# Mutating a minibinder against bacterial methionine–tRNA ligase

The target was bacterial methionine–tRNA ligase, or possibly one domain of it.

Target sequence: MSNDLPKQAETRSAAETLSPSVDSSEIVNAGTPAIQAAAQQADEQIDIELFGRVKLRVGQIESAEKIEKSKKLLKLQVNLGPTYGKRQILAGISQFYQPEELVGRKIVVVANLKPAKLMGEESQGMLLAASNQDLSVLNLVDPGQDLEVGSEVR

Starting binder sequence: HHLSRGERRIIENIIQILISILRILEQGEDIVFQMMDANENKKDEAQEEGNEEEVARIKKIIESLEEIYAALEDMEDIVMDMISILKELL

The two are predicted to dock like this:
């Protein structure tokens, strides 16, 4: 399904969640547009600078193992090249991929995600995958096999 | 047997409800993961302080979170199976 973190945080500023303004003189009719804008920012647009802060790289899976206490999580050892090194990544893809078919596969990794500990293991990144709504299909995002490990994805 | 248009619509509506339940289960998994990570950090702090009583308490919390996560996985499997069965009727 998803990586060690169920999904990259798609955050809206909580400060922009509207509450009724307490001061009527402060409402120079900006309240109505602001209320509607805050409600509509669930899918806020981002600029290219924000996207550029997410560092995506081609990684290559070197090994994969099931995690005993989880039906969904696999523990992956992923090579991100000489700059980013080797990483352990937890990914909720066990229902769609057997460990042995993953070895050698190139994937797209979020290389600058804050590490987390889950199910007693550390996860140092997140792979990208696509799925449909009923979770009957999941595919790893494939950068192609002819790119060097550590290549930039943008 | 051939399903009527009314029967198809009912089955499709049930499938949409089940898909909504899958989304809720995934949200629950996200929350439990966040709680696991937060408690692992608290455990590390307690270990550095030498507070063995707090470490033991936090380990028990983490074990409970792992059990909750496994239960959410089981429910997700059941819902996915239900969707699959209903789709075979269409």
């Amino acid at each position: 399904m998803s990586n060690d973190l169920p999904k990259q945080a798609e955050t809206r500023s909580a400060a922009e969640t509207l509450s009724p303004s307490v001061d009527s003189s402060e409402i120079v009719n900006a309240g109505t547009p602001a209320i509607q804008a805050a409600a509509q920012q669930a899918d806020e647009q981002i600029d290219i600078e924000l996207f550029g802060r997410v560092k995506l790289r081609v990684g290559q899976i070197e090994s994969a193992e099931k995690i005993e206490k989880s039906k969904k999580l696999l523990k992956l050892q992923v090579n991100l090249g000489p700059t980013y090194g080797k990483r352990q990544i937890l990914a909720g893809i066990s229902q769609f991929y057997q460990p042995e078919e993953l070895v050698g596969r190139k994937i797209v990794v979020v290389a600058n995600l804050k590490p987390a500990k889950l199910m007693g293991e550390e996860s140092q990144g997140m792979l990208l995958a696509a799925s449909n709504q009923d979770l009957s299909v999941l595919n790893l995002v494939d950068p192609g096999q002819d790119l060097e490990v550590g290549s930039e994805v943008r | 047997h051939h399903l009527s248009r009314g029967e198809r619509r009912i089955i499709e509506n049930i499938i949409q409800i089940l898909i909504s339940i899958l989304r809720i289960l995934e949200q629950g998994e996200d929350i439990v993961f966040q709680m696991m990570d937060a408690n692992e950090n608290k455990k590390d702090e307690a270990q550095e302080e030498g507070n063995e009583e707090e470490v033991a308490r936090i380990k028990k919390i983490i074990e409970s979170l792992e059990e909750i996560y496994a239960a959410l996985e089981d429910m997700e499997d059941i819902v996915m199976d239900m969707i699959s069965i209903l789709k075979e009727l269409l």

All structures and binding effects described here were predicted by computation rather than measured at the bench.

## Trial 1: F33Y, E40K, Y69W and K87Q

In the starting binder, the first baseline, F33 lay against target L73 and L118, E40 against target K117, and Y69 against target M119, while K87 formed a salt bridge with target D134. Mutating all four was predicted to weaken binding greatly, and the baseline stayed. No reliable pose emerged, but larger rings may have crowded the hydrophobic contacts, and K40 would have faced another lysine.

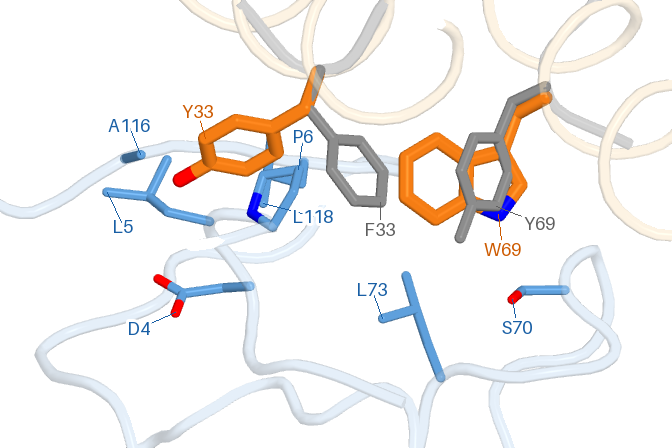
Binder F33Y and Y69W near target L73, A116 and L118, with old side chains gray, new ones orange and target residues blue. These views use one predicted model apiece and draw its polar contacts as dashes; the text counts only contacts that most of the models share.

## Trial 2: D37E, E40M, E76S and M80R

Binder D37 touched target A116 and hydrogen-bonded to the backbone of target K117, which binder E40 also contacted. On helix 2, E76 paired with target K72 and M80 rested on target L135. Predicted binding was much weaker, so the set was dropped. The variant could not be placed with confidence, though serine could not have kept the salt bridge.

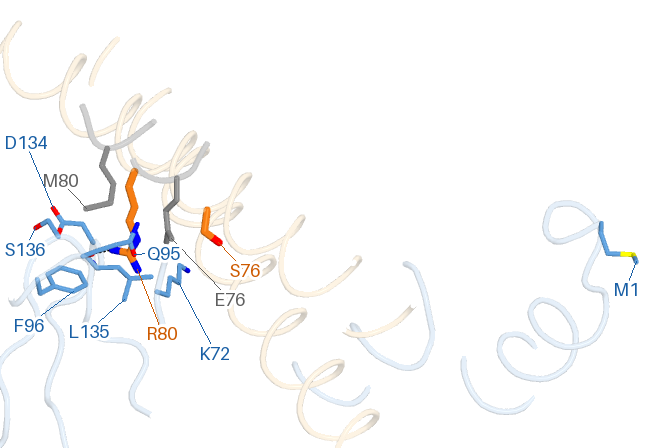
Binder M80R and E76S with target K72, Q95, F96 and L135.

## Trial 3: E73R

Binder E73, on helix 2, nestled against the target's S70–K72 loop, hydrogen-bonding to S70 and the backbone of K71 and K72. This mutation alone was predicted to weaken binding severely and was rejected. There was no dependable pose. Arginine probably could not replace the carboxylate as a hydrogen-bond acceptor, and it brought positive charge to a lysine-rich loop.

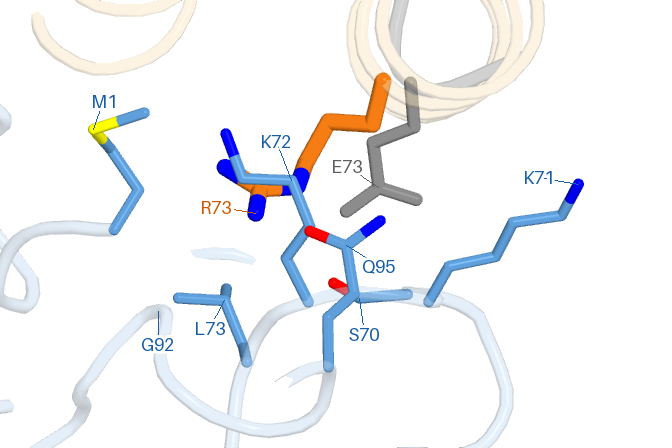
Binder E73R beside target S70, K71 and K72.

## Trial 4: E29Q and D30A

On binder helix 1, E29 made a salt bridge with target K72, whereas D30 had no consistent partner. The pair was predicted to strengthen binding and entered the baseline. The pose shifted, leaving binder Q29 without a lasting contact and A30 just grazing target I27. These contacts did not explain the gain, although removing neighboring acids may have eased repulsion within a very acidic binder.

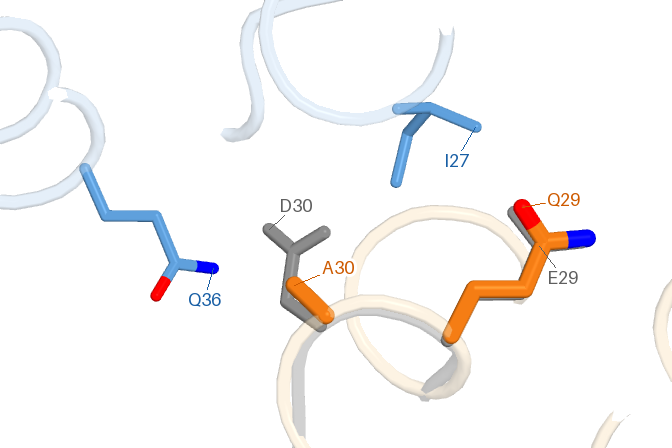
Binder D30A and E29Q with the target's I27 and Q36.

## Trial 5: Q27D, E73T, D74G and K87D

Binder E73 held the target's S70–K72 loop, D74 paired with target K71 and K87 with target D134, and Q27 had no regular contact. Together the mutations weakened predicted binding sharply, and none was kept. No trustworthy pose remained. Giving up two salt bridges, shortening residue 73 and putting glycine in a helix could each have contributed.

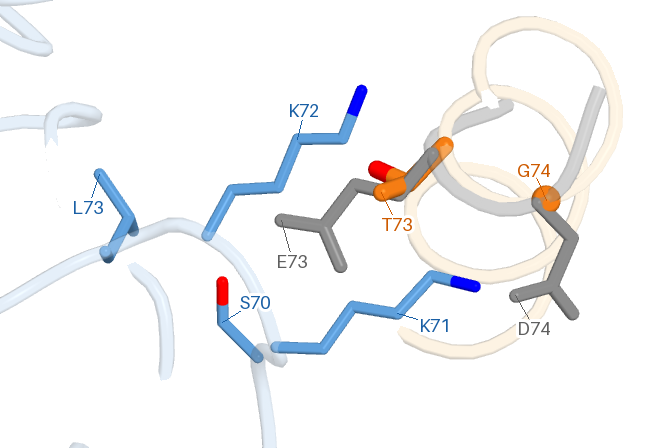
Binder E73T and D74G beside target S70, K71, K72 and L73.

## Trial 6: D77E

Binder D77, on helix 2, bridged target K71 and K72 and hydrogen-bonded to target Q95. Lengthening it left predicted binding essentially unchanged, so aspartate stayed. In a shifted pose E77 kept only the bridge to target K71, while binder Q29 gained a hydrogen bond to target K72, perhaps offsetting the loss.

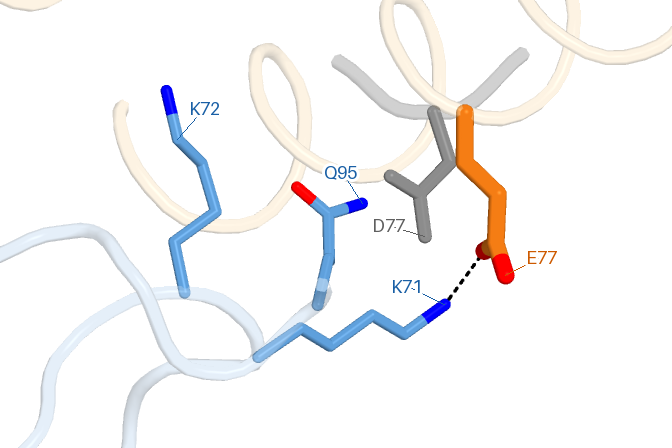
Binder D77E with target K71, K72 and Q95.

## Trial 7: L22F, Q27M, E40R and D74S

Binder L22 sat against target D134 and L135, E40 touched target K117, and D74 paired with target K71; Q27 had no steady partner. The combination was predicted to weaken binding drastically and was discarded. The pose was too uncertain to read, but both E40R and D74S removed acids beside target lysines, a plausible cost.

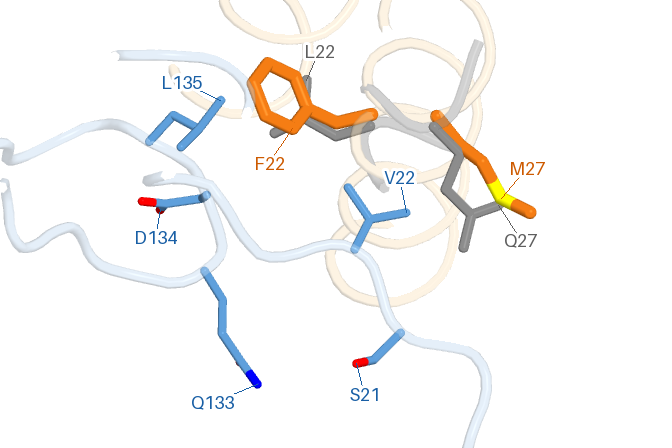
Binder L22F and Q27M with target S21, V22, Q133, D134 and L135.

## Trial 8: L22Y, D37T, E66D and E76L

On helix 1, L22 contacted target D134 and L135, and D37 bonded to the target's K117 backbone. On helix 2, E66 paired with target K69 and touched target M119, while E76 paired with target K72 and touched target L135. A large predicted weakening left the baseline in place. With no credible pose, the cause stayed open: the shorter residues at 37 and 66 may have missed their partners, and leucine could not form a salt bridge.

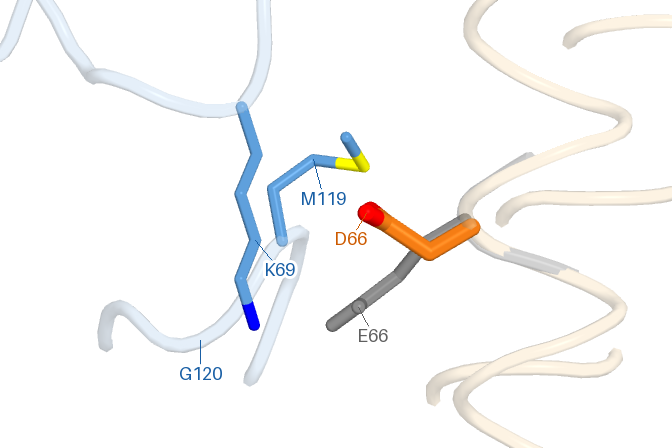
Binder E66D near target K69, M119 and G120.

## Trial 9: L22K, D37N, Y69R and M80V

Binder L22 and M80 both leaned on target L135, Y69 lay on target M119, and D37 engaged target A116 and K117. This variant was predicted to bind far more weakly and was set aside. It had no well-defined pose, but putting charges at 22 and 69 may have spoiled nonpolar packing on two separate patches.

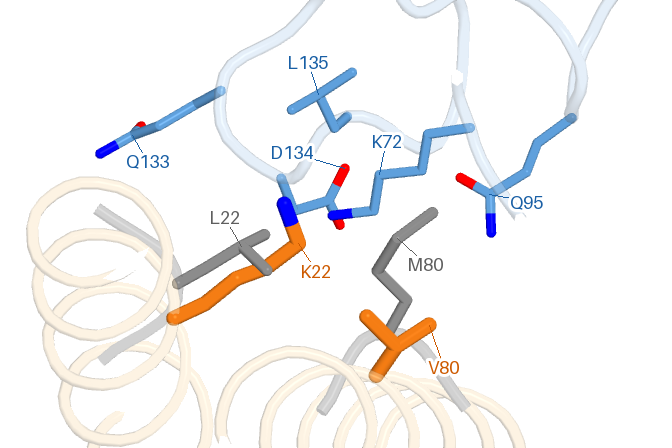
Binder L22K and M80V with target K72, Q95, D134 and L135.

## Trial 10: M80K

Here lysine replaced only binder M80, the helix 2 residue resting on target L135. Predicted binding hardly moved, and the baseline kept methionine. K80 still touched target L135 and added hydrogen bonds to its backbone and to target Q95. The aliphatic stem apparently stood in for methionine, while the new bonds may only have repaid the cost of desolvating a charge.

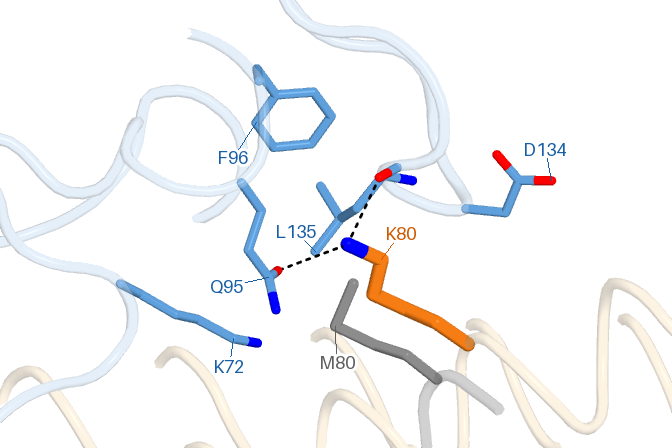
Binder M80K among target K72, Q95, F96 and L135.

## Trial 11: E52K

Binder E52, on helix 2, had no persistent contact with the target. Reversing its charge made no appreciable difference to predicted binding, and the mutation was not retained. Although the pose moved, K52 also found no partner, presumably because it lay too far from the interface.

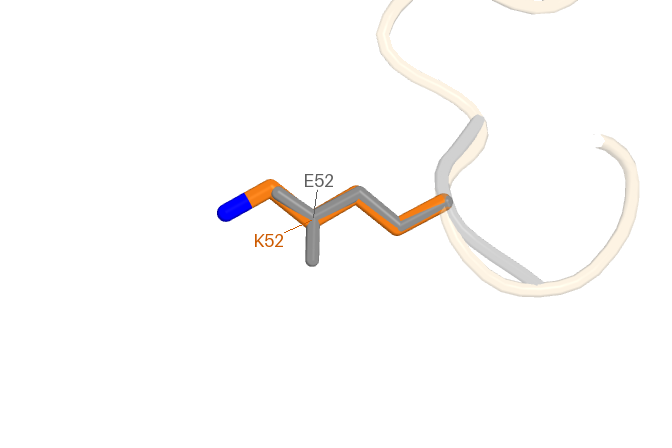
Binder E52K, with no target residue near enough to draw.

## Trial 12: Q34D, D37I, E66N and E76K

Binder D37 bonded to the target's K117 backbone, and E66 and E76 paired with target K69 and K72, respectively; Q34 had no stable contact. Binding was predicted to weaken greatly, so the baseline stood. No pose was reliable, but losing three interface acids, one of them to a lysine facing target K72, seemed a likely cause.

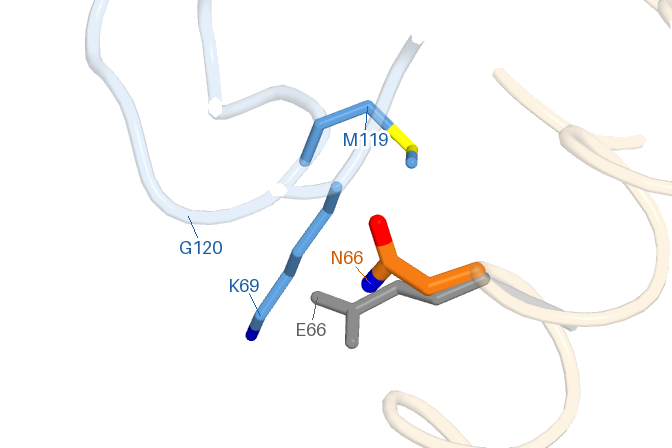
Binder E66N near target K69, M119 and G120.

## Trial 13: A70W and I83K

On helix 2, A70 only brushed target K69, and I83 lay against target D134. The two mutations were predicted to weaken binding and were not adopted. W70 spread over target K69, S70 and M119, and K83 hydrogen-bonded to the target's D134 backbone. As the pose shifted, binder R23 and Q29 gained hydrogen bonds, but binder I19, L22 and E66 lost their packing with target Q133, D134 and K69, respectively. The new contacts may have displaced better ones.

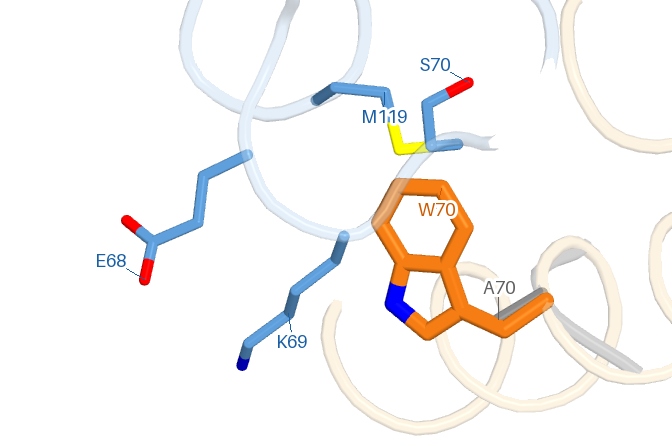
Binder A70W with target E68, K69, S70 and M119.

## Trial 14: Q27E, V32N, E67K and M80K

Of these binder residues, only M80 consistently touched the target, at L135. The set strengthened predicted binding, and all four mutations joined the baseline. In the altered pose, K80 lay against target L135 and hydrogen-bonded to its backbone, while the other three still lacked steady partners. Since M80K alone had been neutral, the gain probably required at least one of them, though the contacts did not show how.

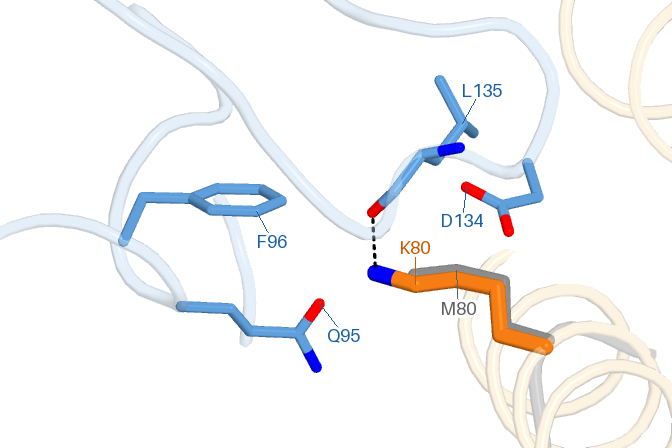
Binder M80K with target Q95, F96, D134 and L135.

## Trial 15: F33L

The ring of binder F33, on helix 1, contacted target L73 and L118. With leucine, predicted binding was about the same, and phenylalanine stayed. L33 reached only target L118. The pose also shifted, and target K72 traded its salt bridge with binder D77 for one with binder E26 and a hydrogen bond to binder Q29. A smaller hydrophobic side chain seemed sufficient here.

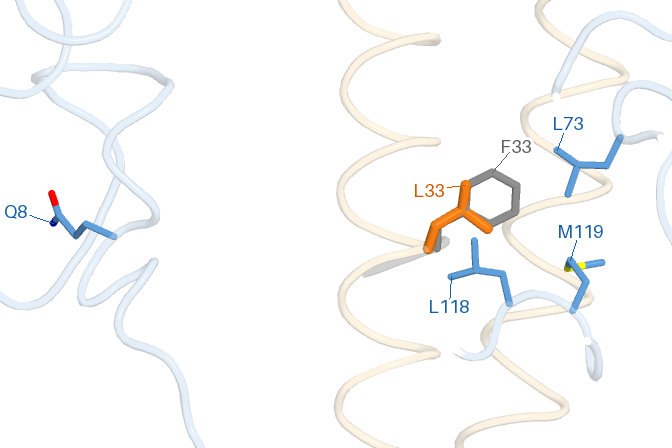
Binder F33L near target L73, L118 and M119.

## Trial 16: M36Q

Binder M36, on helix 1, made nonpolar contact with target L118 and M119. Glutamine was predicted to strengthen binding and was carried forward. Q36 hydrogen-bonded to the target's M119 backbone. In the adjusted pose, binder F33 left target L73 and gained target A116 and K117, while binder Y69 gained target L118. Similar to methionine in length but polar, glutamine probably helped through the new bond, the repacking, or both.

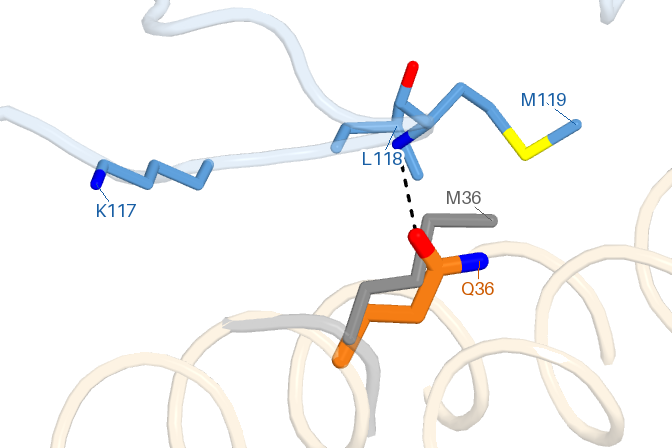
Binder M36Q beside target K117, L118 and M119.

## The final design: Q27E, E29Q, D30A, V32N, M36Q, E67K and M80K

The baseline after trial 16 was the best design overall. It was predicted to bind far more strongly than the starting binder, with a confidently modelled interface.

Final binder sequence: HHLSRGERRIIENIIQILISILRILEEGQAINFQMQDANENKKDEAQEEGNEEEVARIKKIIESLEKIYAALEDMEDIVKDMISILKELL

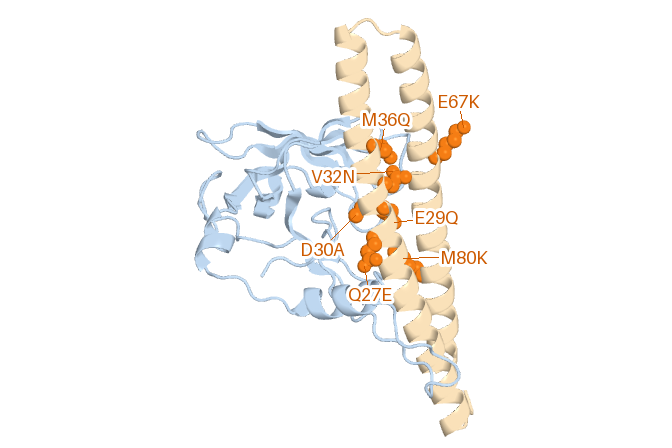
The whole final complex, with the target pale blue, the binder pale orange and side chains that differ from the start as orange spheres.

## What this target wanted from a binder

The predictions favored acids along binder helix 2, with E66, E73, D74, E76 and D77 facing the target's K69–K72 loop. The clearest evidence was at binder 73, where arginine alone was very damaging. Position 77 tolerated either acid, and the others were changed only in groups.

Around target A116–M119, the favored binder combined hydrophobic packing, from phenylalanine or leucine at 33 and tyrosine at 69, with hydrogen bonds from Q36 and D37 to the target backbone. Binder E40 lay alongside target K117. At the target's Q133–L135 loop, the binder kept aliphatic I19, L22 and I83, a long methionine or lysine at 80, and K87 opposite target D134.

The predictions argued against stripping acids that faced target lysines or turning them positive. Bulky or charged replacements at binder 22, 69, 70 and 83, and substitutions at 37, also appeared only in variants predicted to bind more weakly, although none was tested alone.